# A minibinder against a Sphingobacterium DUF4249 protein

The target is a DUF4249 domain-containing protein from Sphingobacterium.

Target sequence: MQRIYYIVLLFSVLLVSCEDKIDINLNDASPKVVIVGDLSNLSDQHQIRVSKTIAFNQPANSIPVNNATVQVTEVGGRTYTFQLSDQNGNYSVRNMQLRVGRSYKLSVTVEGQLYESVSSVPPYVEVEKFGLKEESIFGDIYKYVVFTFTDPVGVENYYRYLISVNKKKMEFAAVLSDKFNDGLSVSHDIANEDNDLVAGDEVVIRRQCIDKGVYRYWNDFQLTNPGSASPANPTSNITNGALGYFSTSSAKEYSTIIE

Starting binder: GRRRRGRRRRRRRRRRLEELEAKLKEILAQLEAIEAILLFAYLYFKNSDDPDEDVLELLSFLLRTVKAQIKTVKRILKQVQQWAAEIEQ

In silico complex, binder last:
């Protein structure tokens, strides 16, 4: 008898708490600026996208921001102003070659609010062996592309891999740090998300050397992407509460046909 | 005759595969529980006032390891389920 009253009372308290949660969520659901800049020394042309999240109870698509001021400054050097290049919130620049060892400051102004980020272009850690590897699990064969290299001693290094299979869109494959592998030789085994590479597949891998802030963003993404029990927003390296990230990397692309 | 002996042998193999499947599902559930605990710990330390980067990277390493183990167990489970289905034909 008395346990039933406690259960009903507890349920009533949860309903009140749910109402408070909803009010808090609505207040916290104001649009957030999303900035995505993925720049590398593979190109002297770059694009940065600026958008806003949709408020609670809106379709889950971002709304482009076409009236931002978008600038990237090489620290101690030139400022590049990105120009709106479509009506989808994309801002572009030409003749901007990223220099290894330099830092770049992003400045985005949206409706009087300033969003900033600094990203560094680390030296590229050269690949000593680019190869293929197979792994057998109960007779099923899983294929990988393998990057073997010497991890620089005494320096924290971070790596990001993107992969394209059969000329499809380049997709995220992995981010890795050298914190627990600071040794003479390191191998990274890279495959697509489903790990279903087969003989004849044409594979292009973009290998990036990235800074710590970019690593943190993609590591958060990697840990909470599909299959995660507790999804969370990746930690942005952009100030003023923006979502997204600003990355400047040294990069190379590698291609092969799977055997 | 021969058909009856073949059906008895197939039933025995199917039962063994079903037992293996059940054990793999238990292992998978345990790994997923470990993953949830590690992810909770990661998010807890990430959101603290002064996050310890060494702890976060250790938790990241453990999480990546558990996720890889879950992926492997899921692949084995799928193969065992396929073998069991083939015997039913």
């Amino acid at each position: 008898m008395q346990r039933i009253y406690y259960i009903v009372l507890l349920f009533s308290v949860l309903l009140v708490s749910c109402e408070d949660k909803i009010d808090i969520n609505l207040n916290d659901a104001s649009p957030k600026v999303v900035i995505v800049g993925d720049l590398s020394n593979l190109s002297d042309q770059h694009q940065i996208r600026v958008s806003k999240t949709i408020a609670f109870n809106q379709p889950a698509n971002s709304i482009p921001v076409n009236n931002a001021t978008v600038q990237v400054t090489e620290v101690g050097g030139r400022t590049y102003t990105f120009q709106l290049s479509d009506q989808n919130g994309n801002y572009s620049v030409r003749n901007m070659q990223l220099r290894v060892g330099r830092s770049y400051k992003l400045s985005v102004t949206v409706e009087g609010q300033l969003y900033e980020s600094v990203s560094s272009v680390p030296p590229y850690v050269e690949v000593e062996k680019f190869g293929l590897k197979e792994e057998s699990i109960f007779g099923d064969i899983y294929k990988y592309v393998v990057f073997t290299f010497t991890d620089p001693v005494g320096v924290e290094n971070y790596y990001r891999y993107l992969i394209s299979v059969n000329k499809k869109k380049m997709e995220f494959a992995a981010v890795l740090s050298d914190k627990f592998n600071d040794g003479l030789s390191v191998s990274h085994d890279i495959a697509n998300e489903d790990n279903d590479l087969v003989a004849g597949d044409e594979v292009v891998i973009r290998r990036q050397c990235i800074d710590k802030g970019v690593y943190r963003y993609w590591n958060d993404f990697q840990l909470t992407n599909p299959g995660s029990a507790s999804p969370a927003n990746p930690t942005s390296n952009i100030t003023n509460g923006a979502l997204g990230y600003f990355s400047t990397s040294s990069a190379k692309e590698y291609s092969t046909i799977i055997e | 005759g021969r058909r009856r002996r073949g059906r008895r042998r197939r039933r025995r193999r199917r039962r063994r595969l079903e037992e293996l499947e059940a054990k793999l599902k238990e292992i998978l559930a345990q790994l997923e529980a470990i993953e949830a605990i590690l992810l909770f710990a990661y998010l807890y330390f990430k959101n603290s006032d002064d996050p310890d980067e060494d702890v976060l990277e250790l938790l990241s390493f453990l999480l990546r390891t558990v996720k890889a183990q879950i992926k492997t167990v899921k692949r084995i489970l799928k193969q065992v389920q396929q073998w069991a289905a083939e015997i039913e034909q």

All structures and binding outcomes here are predictions, with no affinity measurements behind them.

## Around the target's Tyr215

The first mutant changes the binder's Glu35 to Gln, Leu39 to His and Glu57 to Tyr. Glu35 has no steady contact, Leu39 grazes the target, and Glu57 hydrogen-bonds to the target's Ser177 and Tyr215 while resting against Lys179 and Phe180. Computed binding goes down, and the binder cannot be placed reliably. Tyrosine may fit poorly where glutamate sat, though any of the swaps could be responsible.

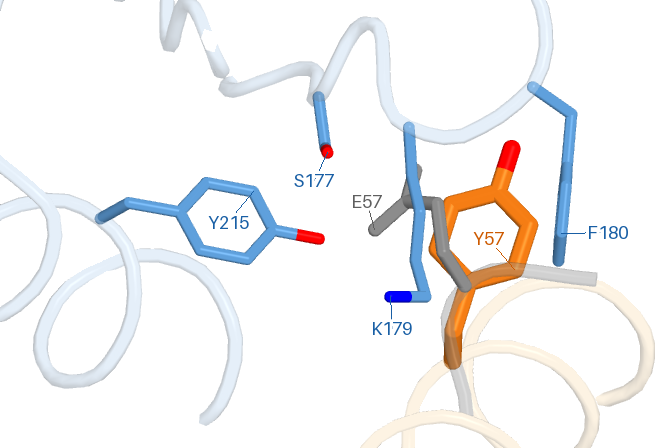
Glu57 to Tyr near the target's Ser177, Lys179, Phe180 and Tyr215, with the old side chain gray, the new one orange and target residues blue. Here and below, any dashes link polar atoms that lie close in one sampled model; a bond that most other predictions lack is treated as absent in the text.

The starting design remains the template, the best design so far, and next takes Lys46 to Gln, Glu57 to Ile and Gln79 to His. Lys46 forms a salt bridge with the target's Asp220, and Gln79 brushes its Asp140. Predicted binding is weaker, again with an uncertain pose. Removing the charges at 46 and 57 plausibly costs polar contacts.

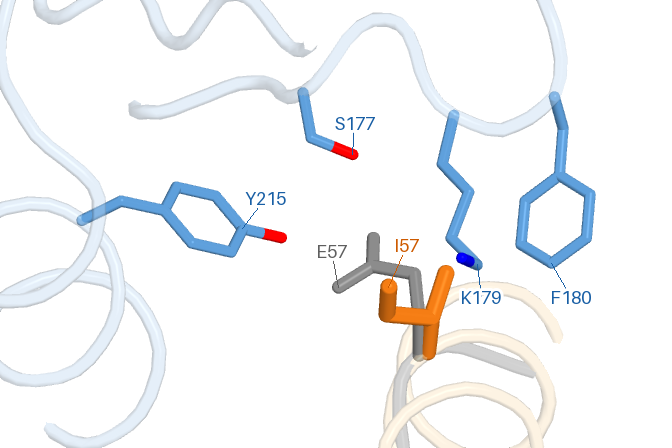
Glu57 to Ile, overlaid on the template's pose, with the target's Ser177, Lys179, Phe180 and Tyr215.

## The target's Asp140 and Asp220

Gln79 to Lys alone replaces the side chain that brushes Asp140. This is predicted to strengthen binding greatly, and the mutant becomes the template. Lys79 forms a salt bridge with the target's Asp140, lies against Phe138 and hydrogen-bonds to its backbone. Lysine probably suits the site because its hydrocarbon stem can cover an aromatic ring while its charged tip reaches an acid.

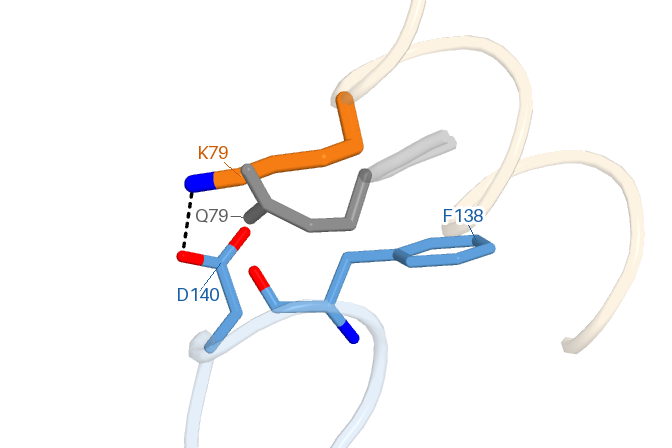
Gln79 to Lys beside the target's Phe138 and Asp140.

Three conservative swaps follow: Lys46 to Arg, Glu53 to Asp and Ser60 to Thr. The old residues engage the target's Asp220, its Lys212 and Arg216, and its Asn219, respectively. Computed binding goes up, and all three are carried forward. Each keeps its partners, and the binder's Glu57 regains a contact with Phe180 lost in the previous step. The fit may be subtly better, but the contacts offer no clear explanation.

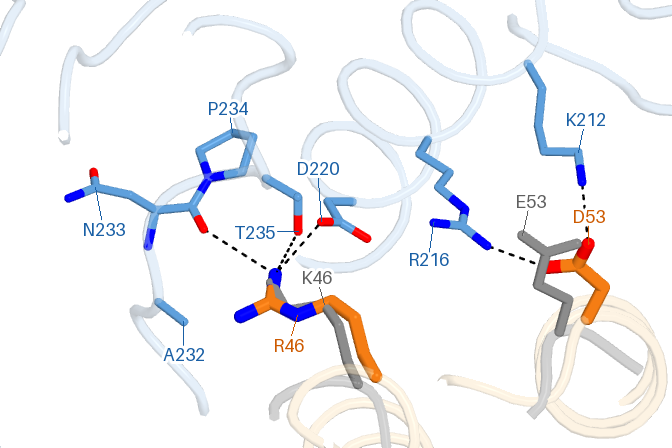
Lys46 to Arg and Glu53 to Asp, with target residues including Lys212, Arg216, Asp220 and Asn233.

## The target's Cys18, Leu223 and Phe138

Tyr44 to Ala removes a binder ring that leans on the target's Cys18. The swap is predicted to be harmless but brings no gain, so the template stands. Alanine makes no steady contact, suggesting that the ring contributes little.

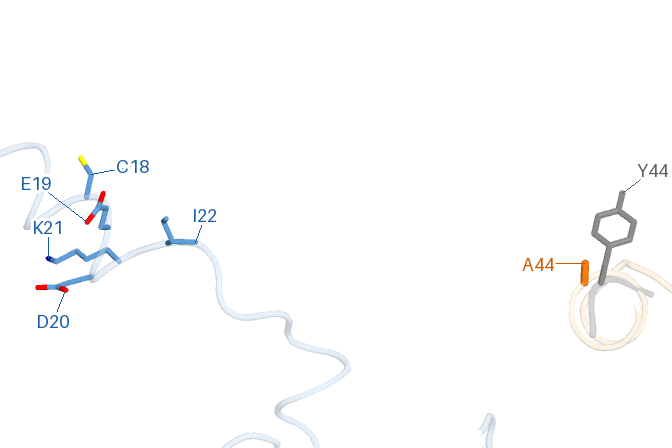
Tyr44 to Ala beside the target's Cys18 through Ile22.

The next mutant combines Phe61 to Gln, Arg64 to Leu, Ile76 to Met and Gln82 to Arg. On the target, Phe61 skims Phe180, Arg64 touches Leu176 and the Val175 backbone, and Ile76 meets Phe138; Gln82 has no steady partner. Predicted binding is stronger, making this the new template. Gln61 settles against Phe180, Leu64 turns to Leu223, Met76 covers both Ile137 and Phe138, and Arg82 adds a salt bridge to Asp140. Better nonpolar packing and charge pairing may both help, but their shares cannot be separated.

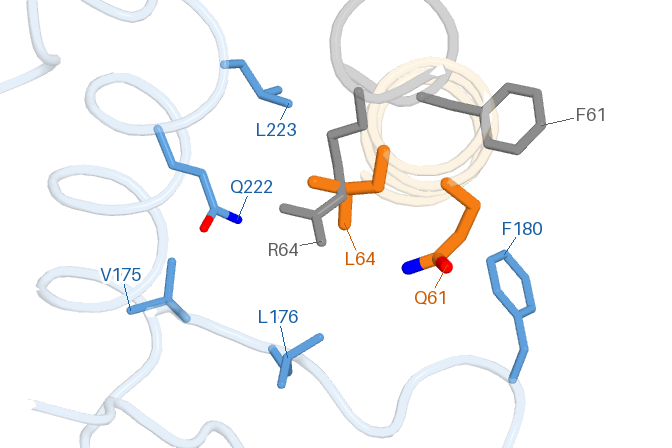
Arg64 to Leu and Phe61 to Gln, with the target's Val175, Leu176, Phe180, Gln222 and Leu223.

The binder's Val80 now touches the target's Phe138 too. Changing Val80 to Thr leaves computed binding about level, and valine stays. Threonine only grazes the ring, which the binder's Met76, Lys79 and Trp83 probably cover well enough.

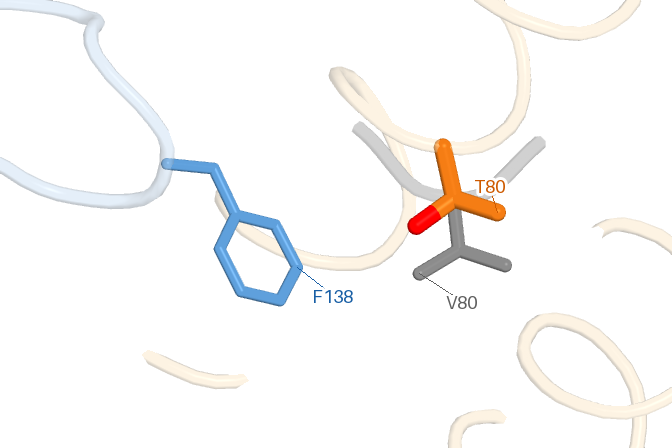
Val80 to Thr next to the target's Phe138.

Another mutant carries Glu19 to Ala, Phe40 to Ala, Ala41 to Leu and Val66 to Thr. Of these binder residues, only Phe40 has steady contacts, with the target's Leu15 and Cys18. Predicted binding hardly moves, and the template is kept. None of the replacements holds a contact, so this patch again looks dispensable.

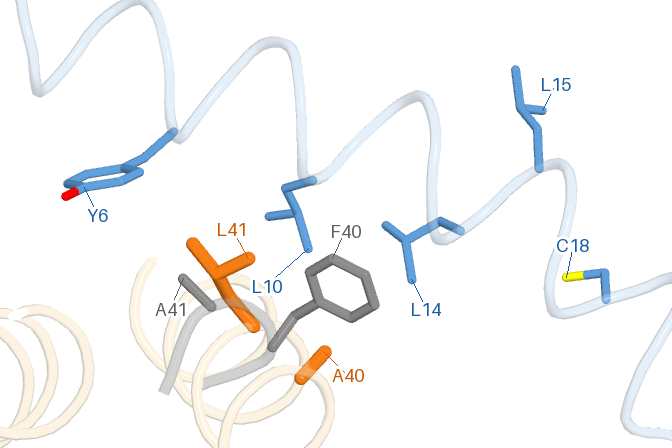
Phe40 to Ala and Ala41 to Leu, with the target's Tyr6, Leu10, Leu14, Leu15 and Cys18.

## The target's Lys212, Arg216 and Tyr142

Next come Ile37 to Val, Leu43 to Tyr, Asp53 to Leu and Arg75 to His. On the target, Ile37 touches Phe11, Leu43 skims Thr224, Asp53 pairs with Lys212 and Arg216, and Arg75 lies across Ile137, Tyr142 and Asn195. The set is predicted to be very harmful and is dropped. Leu53 cannot form salt bridges, His75 keeps only Tyr142, Val37 loses contact, and the binder's Arg82 parts from Asp140. Lost charge pairing likely outweighs new hydrogen bonds, such as Tyr43's to Thr224, though no swap is tested alone.

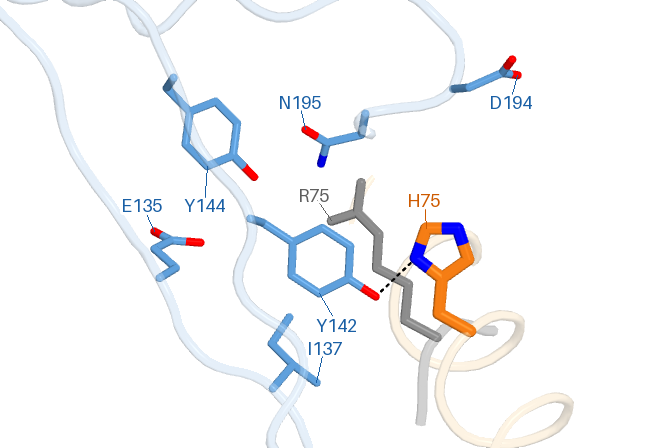
Arg75 to His among target residues including Ile137, Tyr142 and Asn195.

## Along the target helix from Tyr215 to Thr224

Glu35 to Tyr puts a ring at a binder position with no steady partner. It is predicted to be neutral and is not kept. Tyr35 hydrogen-bonds to the target's Leu223 backbone, while the binder's Lys67 shifts from there to the Gln222 backbone. One contact seems simply to replace another.

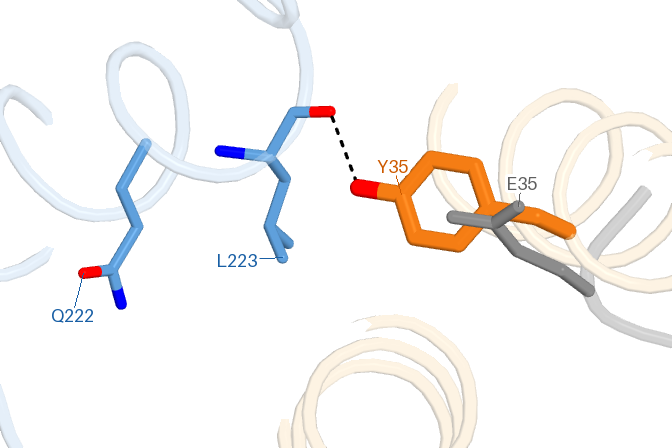
Glu35 to Tyr near the target's Gln222 and Leu223.

The following mutant has Arg8 to Gly, Tyr42 to Phe, Leu62 to Met and Leu64 to Tyr. Arg8 and Leu62 lack steady contacts; Tyr42 and Leu64 flank the target's Leu223, and Tyr42 also hydrogen-bonds to its Asp220. These swaps are predicted to weaken binding, so the template stays. Tyr64 gains hydrogen bonds to the target's Asn219, Gln222 and Val175 backbone, but Phe42 has no hydroxyl to offer Asp220. That loss may matter more, or tyrosine may be too bulky at 64.

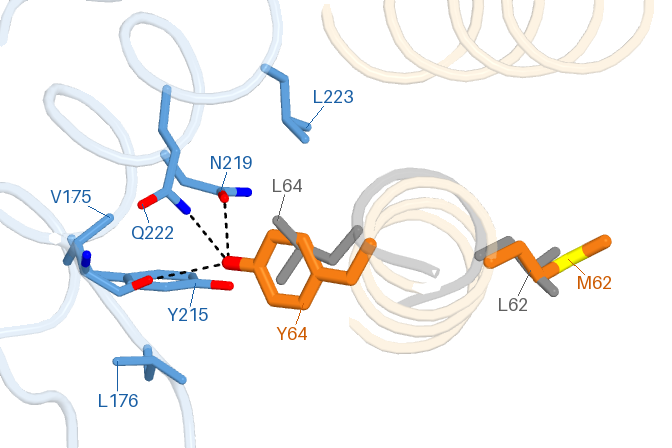
Leu64 to Tyr and Leu62 to Met, with target residues including Val175, Asn219, Gln222 and Leu223.

Ala36 to Gln, Leu43 to Phe, Glu57 to Trp and Leu63 to Val arrive together. Ala36 has no steady partner; the others meet the target at Thr224 (lightly), at Lys179, Phe180 and Tyr215, and at Leu223, respectively. Computed binding goes down, and the mutant is set aside. The pose shifts, and although Phe43 gains packing, Trp57 loses the hydrogen bond to Tyr215. Every replacement of Glu57 has accompanied a predicted loss, hinting that the acid matters, though other swaps were always present.

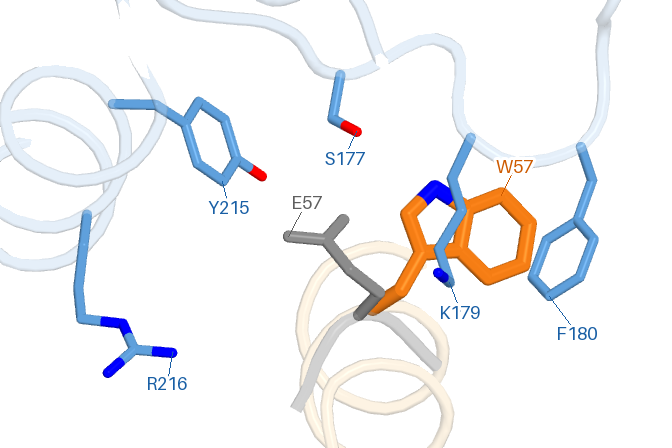
Glu57 to Trp with the target's Ser177, Lys179, Phe180, Tyr215 and Arg216.

The template then takes Ile37 to Phe, Leu39 to Phe, Thr60 to His and Leu63 to Tyr. Ile37 meets the target's Phe11, and the others sit by its Leu223, with Thr60 also hydrogen-bonding to Asn219. Predicted binding is far weaker, and the swaps are discarded. No dependable pose emerges; the added rings may overcrowd the area around Leu223.

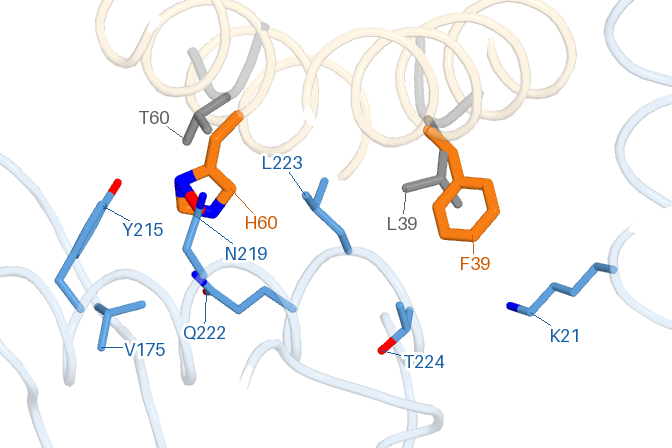
Thr60 to His and Leu39 to Phe, with target residues including Tyr215, Asn219, Leu223 and Thr224.

Leu63 to Met alone alters one of those contacts with the target's Leu223. Computed binding is essentially unchanged, and leucine stays. Methionine makes the same contact, suggesting that a flexible nonpolar chain of similar size serves equally well.

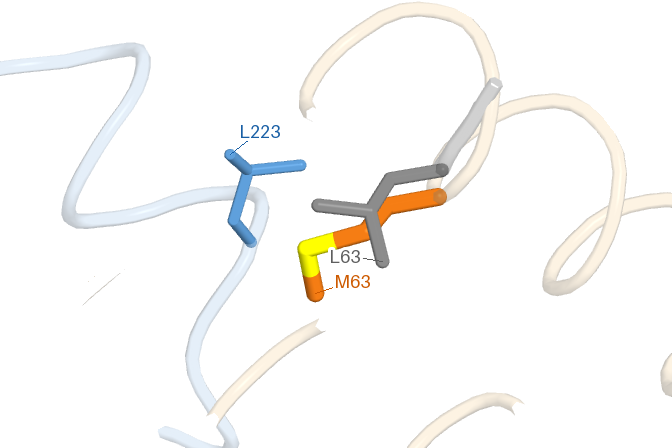
Leu63 to Met against the target's Leu223.

## The whole interface

The best design carries Lys79, Arg46, Asp53, Thr60, Gln61, Leu64, Met76 and Arg82. Its modelled interface is confident, and its predicted binding is far stronger than the starting binder's.

Final binder: GRRRRGRRRRRRRRRRLEELEAKLKEILAQLEAIEAILLFAYLYFRNSDDPDDDVLELLTQLLLTVKAQIKTVKRMLKKVQRWAAEIEQ

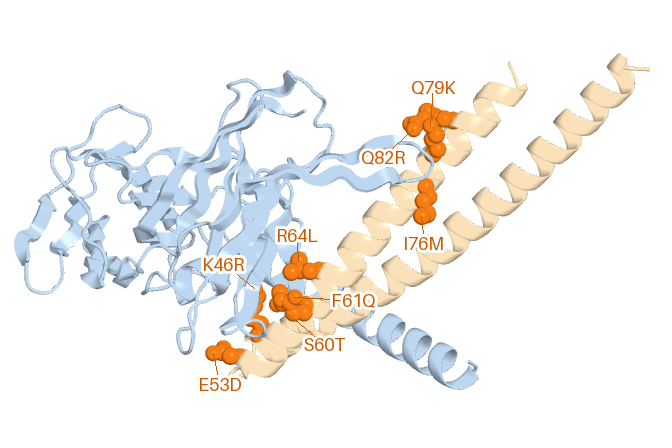
The final complex, with the target pale blue, the binder pale orange and side chains that differ from the start as orange spheres.

The predictions favor matched charges. Lysine at binder position 79, facing the target's Asp140, has the clearest support, and Arg82 joins it there. Position 46 suits a positive residue facing Asp220, while acids at 53, 54 and 57 face Lys212, Arg216 and Lys179.

They also favor covering the target's Ile137 and Phe138 with long or nonpolar side chains at binder positions 75, 76 and 83. Around its Leu223, they prefer medium-sized nonpolar residues at 63 and 64, a small hydroxyl residue at 60 for Asn219, and tyrosine at 42 to reach Asp220. Contacts with the target's Leu15 and Cys18 appear optional. On the evidence of combined swaps, avoid removing the acids at 53 and 57, shortening Arg75, or crowding Leu223 with several new rings.